# Substitutions in a minibinder against a bacterial MarR family regulator

The binder covered a surface of loops and helices on a bacterial MarR family transcriptional regulator. The loops presented arginine and lysine side chains alongside leucine and tryptophan, while an adjoining helix offered alanine, glutamates, arginine and histidine.

Target sequence: MTDIKLQRVYTNPSGSYDDGWRIYVDRLWPRGESKAKFHYDYWAKDIAPSAELREWFHADPQNRWPDFARKYMSELQTNPAIEDLTTQIRRHQHVTLLYSSHDTEHNNATVLAEYLHKKIE

Starting 66-residue minibinder: QDYLPEEDEAHFQKVLAKAKKNPKAAAAVKALRKKLAGKSRYAIYDRIMEALMDLEEKEGGEDLVQ

This is the structural model for those sequences.
């Protein structure tokens, strides 16, 4: 069973031994990071919320989280990038999903992790 | 809501300055600014950064979005 944890990119950009396979799941490069300092093993940029959904959410993030979570979950159900992502995850005992948002509870990685637990298990 | 945090705005300006020096990037930015007229500052930032990332990946070369 693959253990999936979430970590903000900025907590430890270079990573640690315990992270296992590090998968970055945002669409945009994390501001302020360089390729020399930010370590990831796989950038699943096509799994990120659509540009339309990102724009809609950021117009009113305080009020739109529950609807964002439902809309993103719906996008994941039909996103062909899920197959490549699940292949990456199944090859490793430990996976860390990396995200850049400062909100550790209300971000796309939390929704993605919920979807993956259902899909893989 | 119609603004970027100061750090994001500074980063956006750095990326735009780099893009001016790359003909394909400059053309993409110009086309997107026209298409995105009236959109929020965040939407403009997000779509331009996305497009420049995709261009960098396709063409190789300088790191536009870092």
């Amino acid at each position: 069973m693959t253990d999936i944890k979430l970590q903000r990119v900025y907590t430890n950009p270079s990573g640690s031994y315990d992270d296992g396979w590090r998968i970055y799941v945002d669409r945009l490069w994390p501001r302020g990071e360089s390729k020399a300092k930010f370590h990831y093993d796989y950038w699943a940029k096509d799994i990120a919320p659509s540009a339309e959904l990102r724009e809609w959410f950021h117009a009113d993030p305080q009020n739109r989280w529950p609807d964002f979570a439902r809309k993103y979950m719906s996008e994941l159900q039909t996103n062909p990038a899920i197959e490549d992502l699940t292949t990456q995850i199944r090859r490793h005992q430990h996976v860390t999903l990396l995200y850049s948002s400062h909100d550790t509870e209300h971000n796309n990685a939390t929704v993605l992790a919920e979807y993956l637990h259902k899909k893989i298990e | 809501q119609d603004y970027l945090p100061e750090e994001d705005e500074a980063h956006f300006q750095k990326v735009l300055a780099k893009a001016k020096k790359n003909p394909k990037a400059a053309a993409a930015v110009k086309a997107l600014r026209k298409k995105l007229a009236g959109k929020s500052r965040y939407a403009i930032y997000d779509r331009i950064m996305e497009a420049l990332m995709d261009l960098e990946e396709k063409e190789g070369g300088e790191d536009l979005v870092q």

Binder helix 3 supplied most of the interface, running from target E55 and H58, past R54, R27 and L28, to W43 and K45. Helix 1 met target R31, and the binder's C-terminal loop reached target W29 and K35. All structures and outcomes here are computational predictions, and real binding may differ. Each mutant was made from, and compared with, the best design so far, called the working design.

## D46M/D54E/Q66H

On binder helix 3, D46 formed a salt bridge with target R54, and D54 with target R27. The terminal Q66 lay against target W29 and K35. With all three replaced, predicted affinity fell.

M46 rested on target L28 and R54, E54 had no stable partner, and H66 hydrogen-bonded to target W29. Losing the aspartates' charge pairs may have outweighed the new contacts, although the substitutions could not be judged separately.

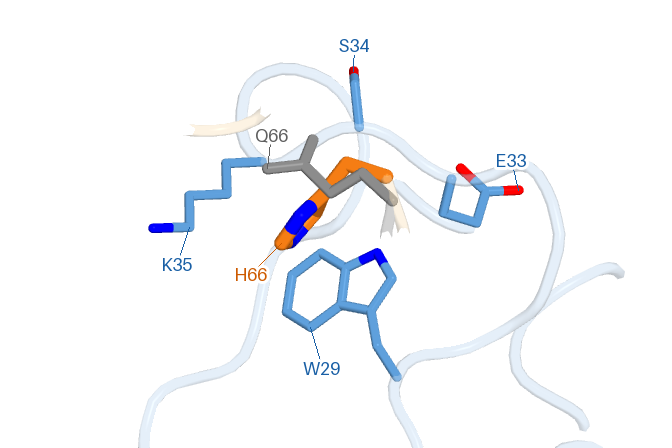
Q66H beside target W29, E33, S34 and K35, with the old side chain in gray, the new one in orange and target residues in blue. Here and below, any dashes link polar atoms that lie close in one sampled model; the text goes by what most predictions agree on, which may be fewer bonds.

## D46G

This substitution removed the binder side chain that paired with target R54. It was predicted to be neutral, and the starting design was kept.

G46 only grazed target L28 and R54, while binder Y42 gained contact with R54. The salt bridge from binder K39 to target E55 also disappeared. Apparently the design could manage without the charge pair at position 46.

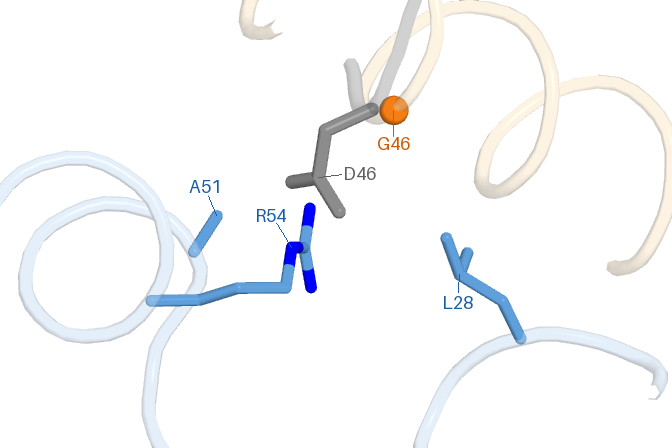
D46G with target L28, A51 and R54.

## E50Q/D54W/V65W

Binder E50 bridged target R27 and R54, D54 also paired with R27, and V65 in the terminal loop brushed target W29. The triple mutant ranked worse.

Q50 hydrogen-bonded to target R27, and W54 found no lasting contact. W65 lay against target W29 and made a backbone hydrogen bond with target G32. Those gains probably failed to repay the removal of negative charge beside the arginines.

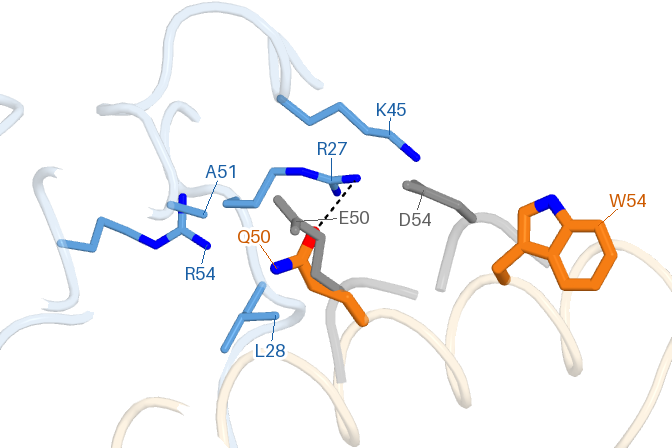
E50Q and D54W near target R27, L28, K45, A51 and R54.

## E7W/E50Y/E56D

All three binder glutamates formed salt bridges: E7 on helix 1 with target R31, E50 with target R27 and R54, and E56 on helix 3 with target K35. Replacing them was computed to be strongly unfavorable.

The binder shifted on the target. Y50 settled against target R27, L28 and K45, while W7 and D56 held no consistent contacts. Breaking charge pairs across the interface likely unsettled the original placement, but no single substitution could be blamed.

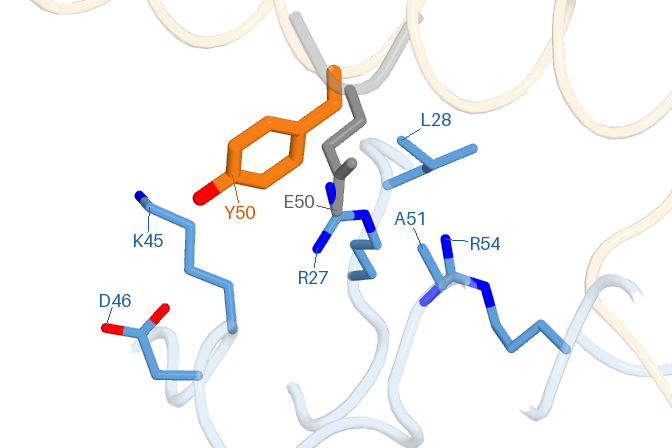
E50Y among target R27, L28, K45, A51 and R54.

## E62V

E62, in the binder's terminal loop, had no regular partner on the target. With valine there, predicted affinity rose, and this mutant became the working design.

V62 nestled against target W29 and K35, while binder Q66 stopped packing against K35. A nonpolar side chain plausibly suited the indole ring and the lysine's hydrocarbon stem better than a carboxylate did.

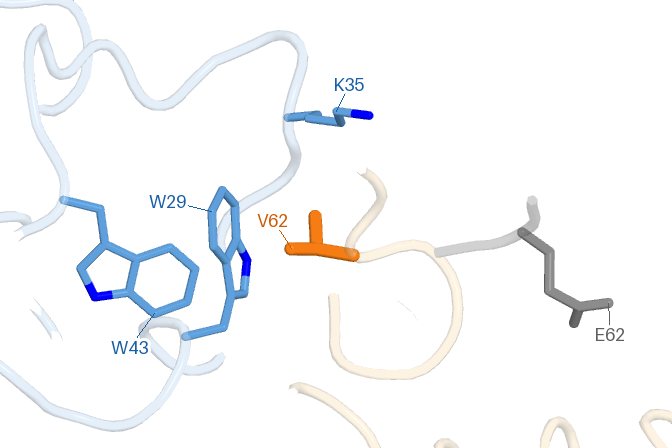
E62V near target W29, K35 and W43, with the old binder superimposed on the new pose.

## Y42T

Binder Y42, early in helix 3, lay against target E55 and H58. Threonine in its place was predicted to impair binding.

T42 scarcely reached target H58, suggesting that a short, branched side chain could not cover the surface spanned by the ring.

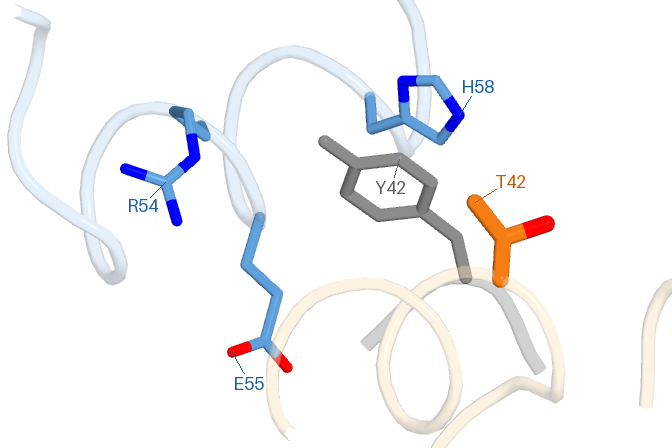
Y42T with target R54, E55 and H58.

## Y42E

The same binder tyrosine, resting on target E55 and H58, was next changed to glutamate. Predicted affinity fell sharply.

The binder could no longer be placed reliably, so no new contacts could be read. Loss of the ring was a likely cause, perhaps compounded by a negative charge near target E55.

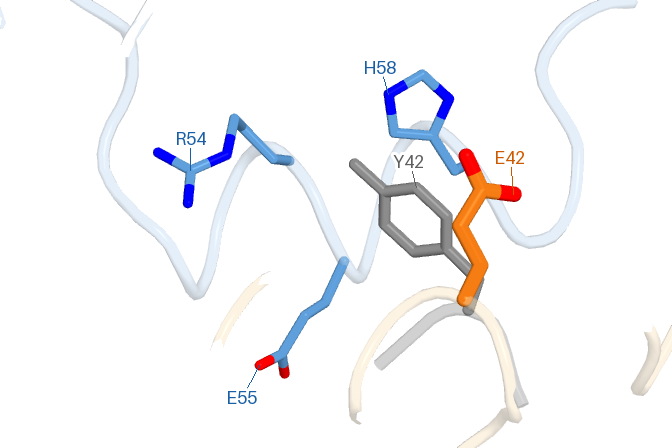
Y42E with target R54, E55 and H58.

## D46E

This substitution lengthened binder D46, the salt-bridge partner of target R54, by one methylene. The mutant ranked far worse.

E46 still paired with target R54. Elsewhere, binder K39 lost target E55, and V62 left target W29 and K35. The longer acid may have needed a different helix placement to keep its bridge, but the contacts did not explain so large an effect.

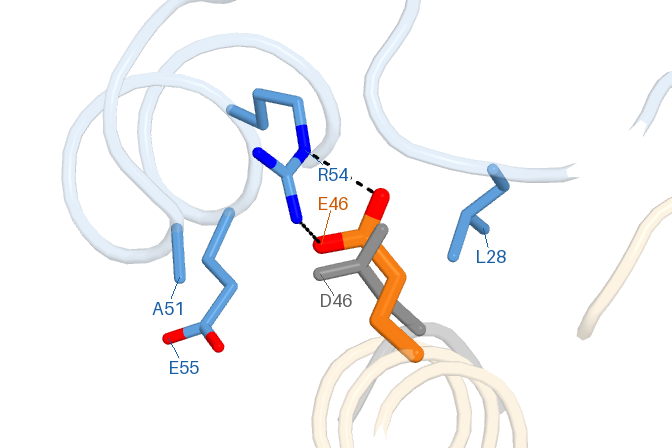
D46E beside target L28, A51, R54 and E55.

## R47H

On helix 3, binder R47 lay over target A51 and formed a salt bridge with target E55. Histidine there was predicted to be deleterious.

H47 made only glancing contact with either residue, and binder V62 again disengaged. Being shorter and mostly uncharged, histidine probably lacked both the reach and the attraction that arginine offered this acidic helix.

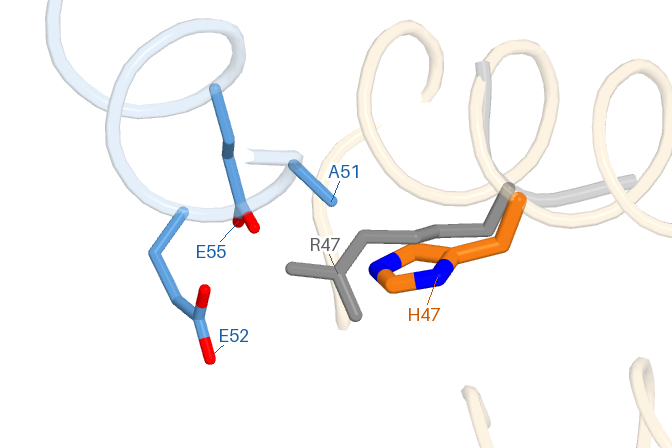
R47H facing target A51, E52 and E55.

## E50S

Serine replaced binder E50, which paired with target R27 and R54 from the middle of helix 3. The change was computed to be unfavorable.

S50 only skimmed target R27, L28 and R54, and binder K39 and V62 lost contacts too. The site seemed to favor a long, acidic side chain able to reach the arginines.

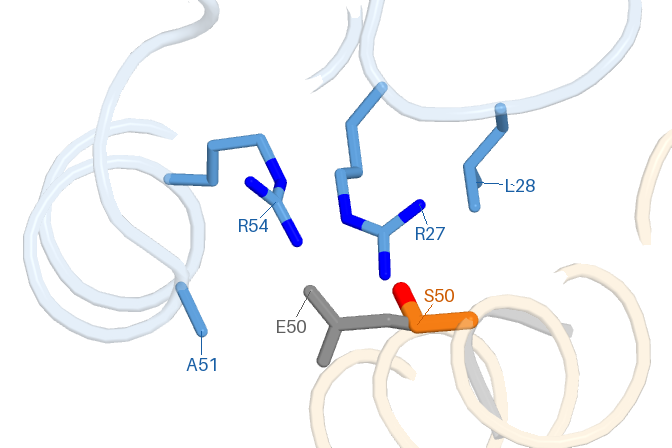
E50S with target R27, L28, A51 and R54.

## M53Q

Binder M53, on helix 3, sat among target R27, L28, W29 and W43. Glutamine left predicted affinity about level and was not carried forward.

Q53 stayed against target L28 and W43 and hydrogen-bonded to the backbone of target R27 and W29. These bonds may have offset the lost nonpolar contacts, which included those of binder V62.

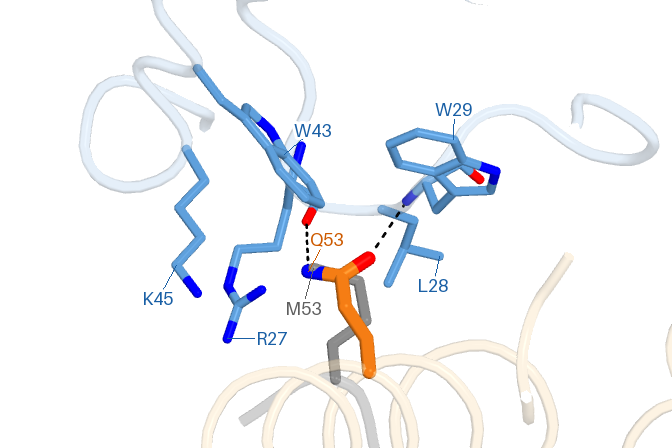
M53Q among target R27, L28, W29, W43 and K45.

## D46E/E50Q/V62R

Binder D46 paired with target R54, E50 paired with target R27 and R54, and V62 touched target W29 and K35. Together, the substitutions were predicted to impair binding severely.

E46 kept its salt bridge, Q50 hydrogen-bonded to target R54, and R62 had no persistent contact. D46E had been strongly unfavorable alone and might have sufficed here. Neutralizing position 50 and placing a positive charge near target K35 evidently brought no rescue.

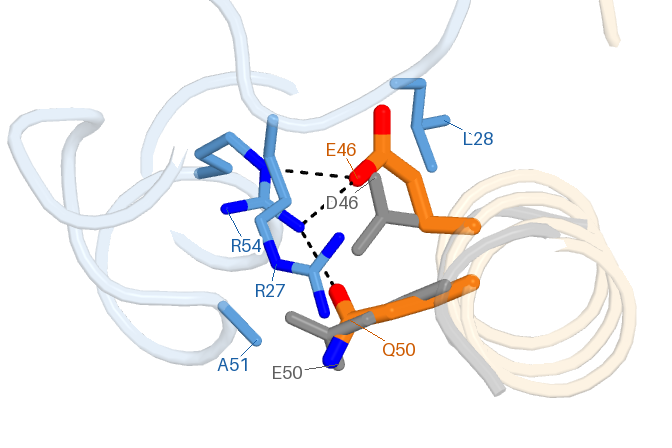
D46E and E50Q near target R27, L28, A51 and R54.

## Y42N

Asparagine replaced the binder ring that covered target E55 and H58. This was predicted to be highly deleterious.

As with glutamate, no dependable placement emerged. Because asparagine is uncharged, repulsion could not be the common explanation. The threonine, glutamate and asparagine mutants all lacked the broad aromatic surface, which was the likelier cause.

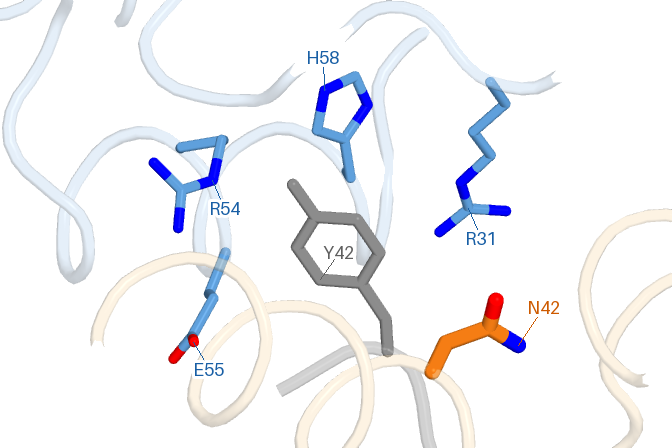
Y42N with target R31, R54, E55 and H58.

## M53T

Binder M53, in contact with target R27, L28, W29 and W43, was shortened to threonine. The substitution was predicted to improve binding and joined E62V in the working design.

T53 retained only target W43. Binder V62 lost its contacts, while Q66 returned to target K35. This sparser pattern did not explain the gain, though a compact residue may have let the helix seat more comfortably. It also cautioned against blaming earlier setbacks on the disengagement of V62 alone.

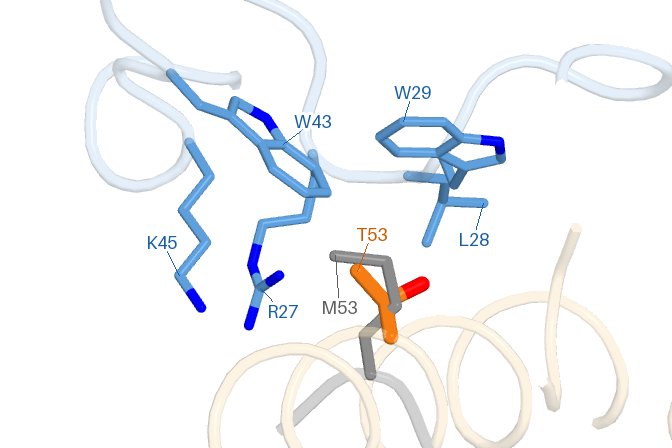
M53T among target R27, L28, W29, W43 and K45.

## R47W

In the new working design, binder R47 rested on target A51. The tryptophan mutant ranked worse.

W47 covered target A51 and E52 and hydrogen-bonded to target E55, so contact was not lacking. As with histidine, the likelier cost was the loss of positive charge near the target's glutamates.

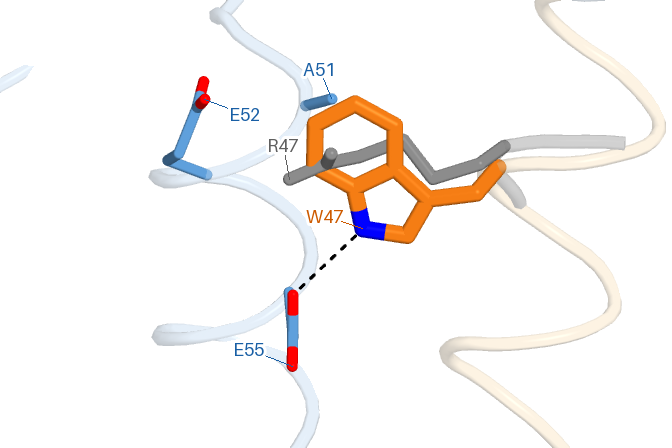
R47W facing target A51, E52 and E55.

## D46Y

Binder D46, still paired with target R54, was exchanged for tyrosine. The mutant ranked about the same and was not adopted.

Y46 spread across target R27, L28, A51 and R54, but binder E50 lost its bridge to R54, and K39 its bridge to target E55. Broader packing and lost charge pairs may have roughly cancelled.

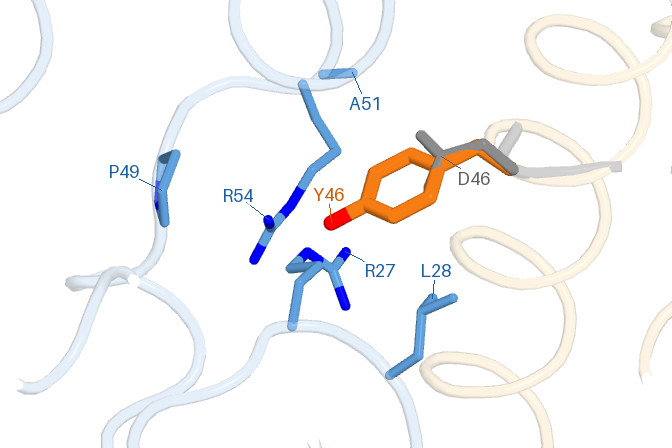
D46Y with target R27, L28, P49, A51 and R54.

## N22H/D46Y/V62F

Binder loop residues N22 and V62 had no stable target contacts at this stage, while D46 paired with target R54. The combination was computed to be favorable and became the working design.

H22 did not engage the target, and Y46 covered the same residues as in the single mutant. F62 lay against target W29, K35 and W43, and binder E57 also gained contact with W43. Since D46Y alone had been neutral, aromatic packing by F62 was a plausible source of the gain. Cooperation with Y46 or an indirect effect of H22 remained possible.

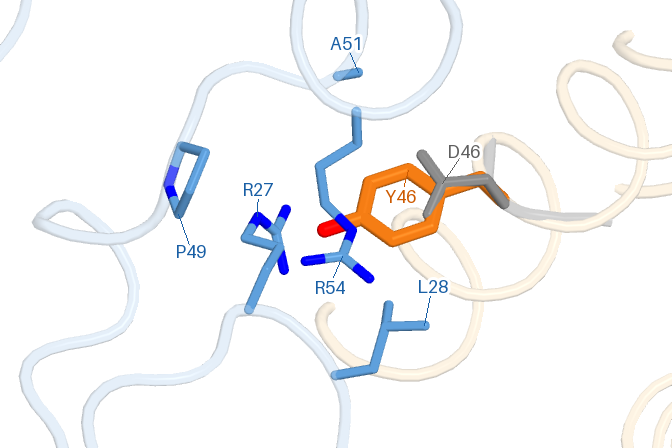
D46Y in the triple mutant, with target R27, L28, P49, A51 and R54.

## E57K

Late in helix 3, binder E57 touched target W43 and formed a salt bridge with target K45. Reversing its charge was predicted to be neutral, so glutamate stayed.

K57 lay along both target residues without the bridge. The hydrocarbon stem that glutamate and lysine share may have mattered more than charge here.

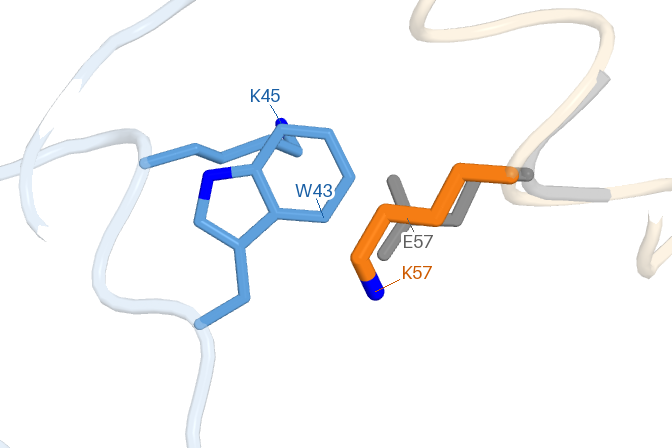
E57K beside target W43 and K45.

## E7D

On helix 1, binder E7 paired with target R31. Shortening it to aspartate left predicted affinity essentially unchanged, and the working design was retained.

D7 hardly reached target R31. The neighboring binder D8 also paired with that arginine, which may have made the bridge from position 7 dispensable.

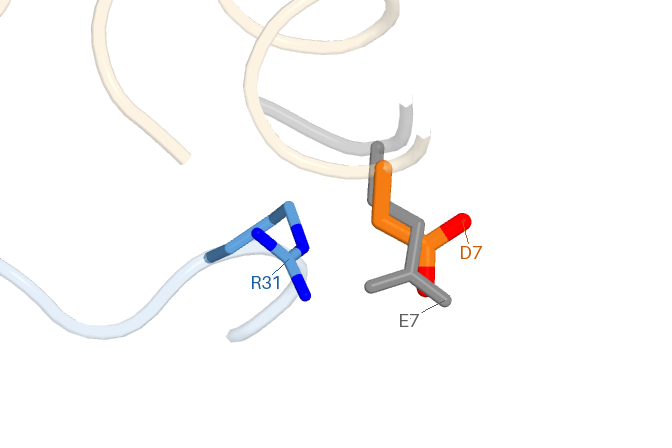
E7D beside target R31.

## The resulting design and the target's preferences

The best design was the N22H/D46Y/V62F mutant, which differed from the start by N22H/D46Y/M53T/E62F. It ranked far better than the starting binder, and its interface was predicted with confidence.

Final sequence: QDYLPEEDEAHFQKVLAKAKKHPKAAAAVKALRKKLAGKSRYAIYYRIMEALTDLEEKEGGFDLVQ

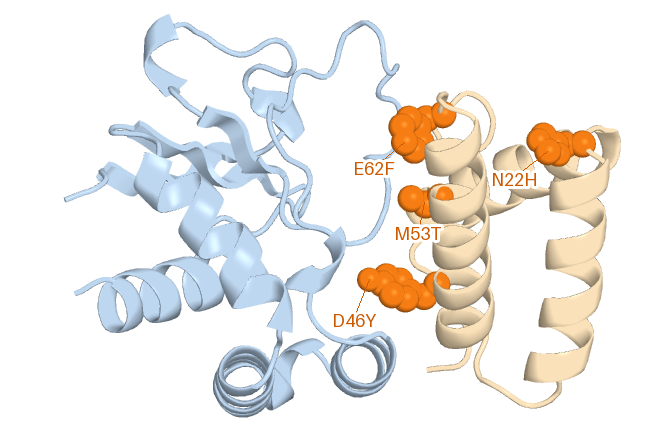
The whole final complex, with the target in pale blue, the binder in pale orange and side chains that differ from the start as orange spheres.

The predictions favored an interface carried by binder helix 3. Its clearest preferences were an aromatic Y42 against target R54, E55 and H58, a positive R47 near target E52 and E55, and an acidic E50 beside target R27. Binder D54 paired with target R27 and K45, although it was never changed alone.

Near the target's tryptophans, the predictions favored a compact threonine at binder position 53 and a nonpolar residue at 62, with phenylalanine in the best combination. Position 46 tolerated glycine or tyrosine in place of aspartate, and the salt bridges from positions 7 and 57 appeared optional.

The binder substitutions to avoid, by these predictions, were smaller polar or acidic residues at 42, loss of the charge at 47 or 50, and the seemingly conservative glutamate at 46.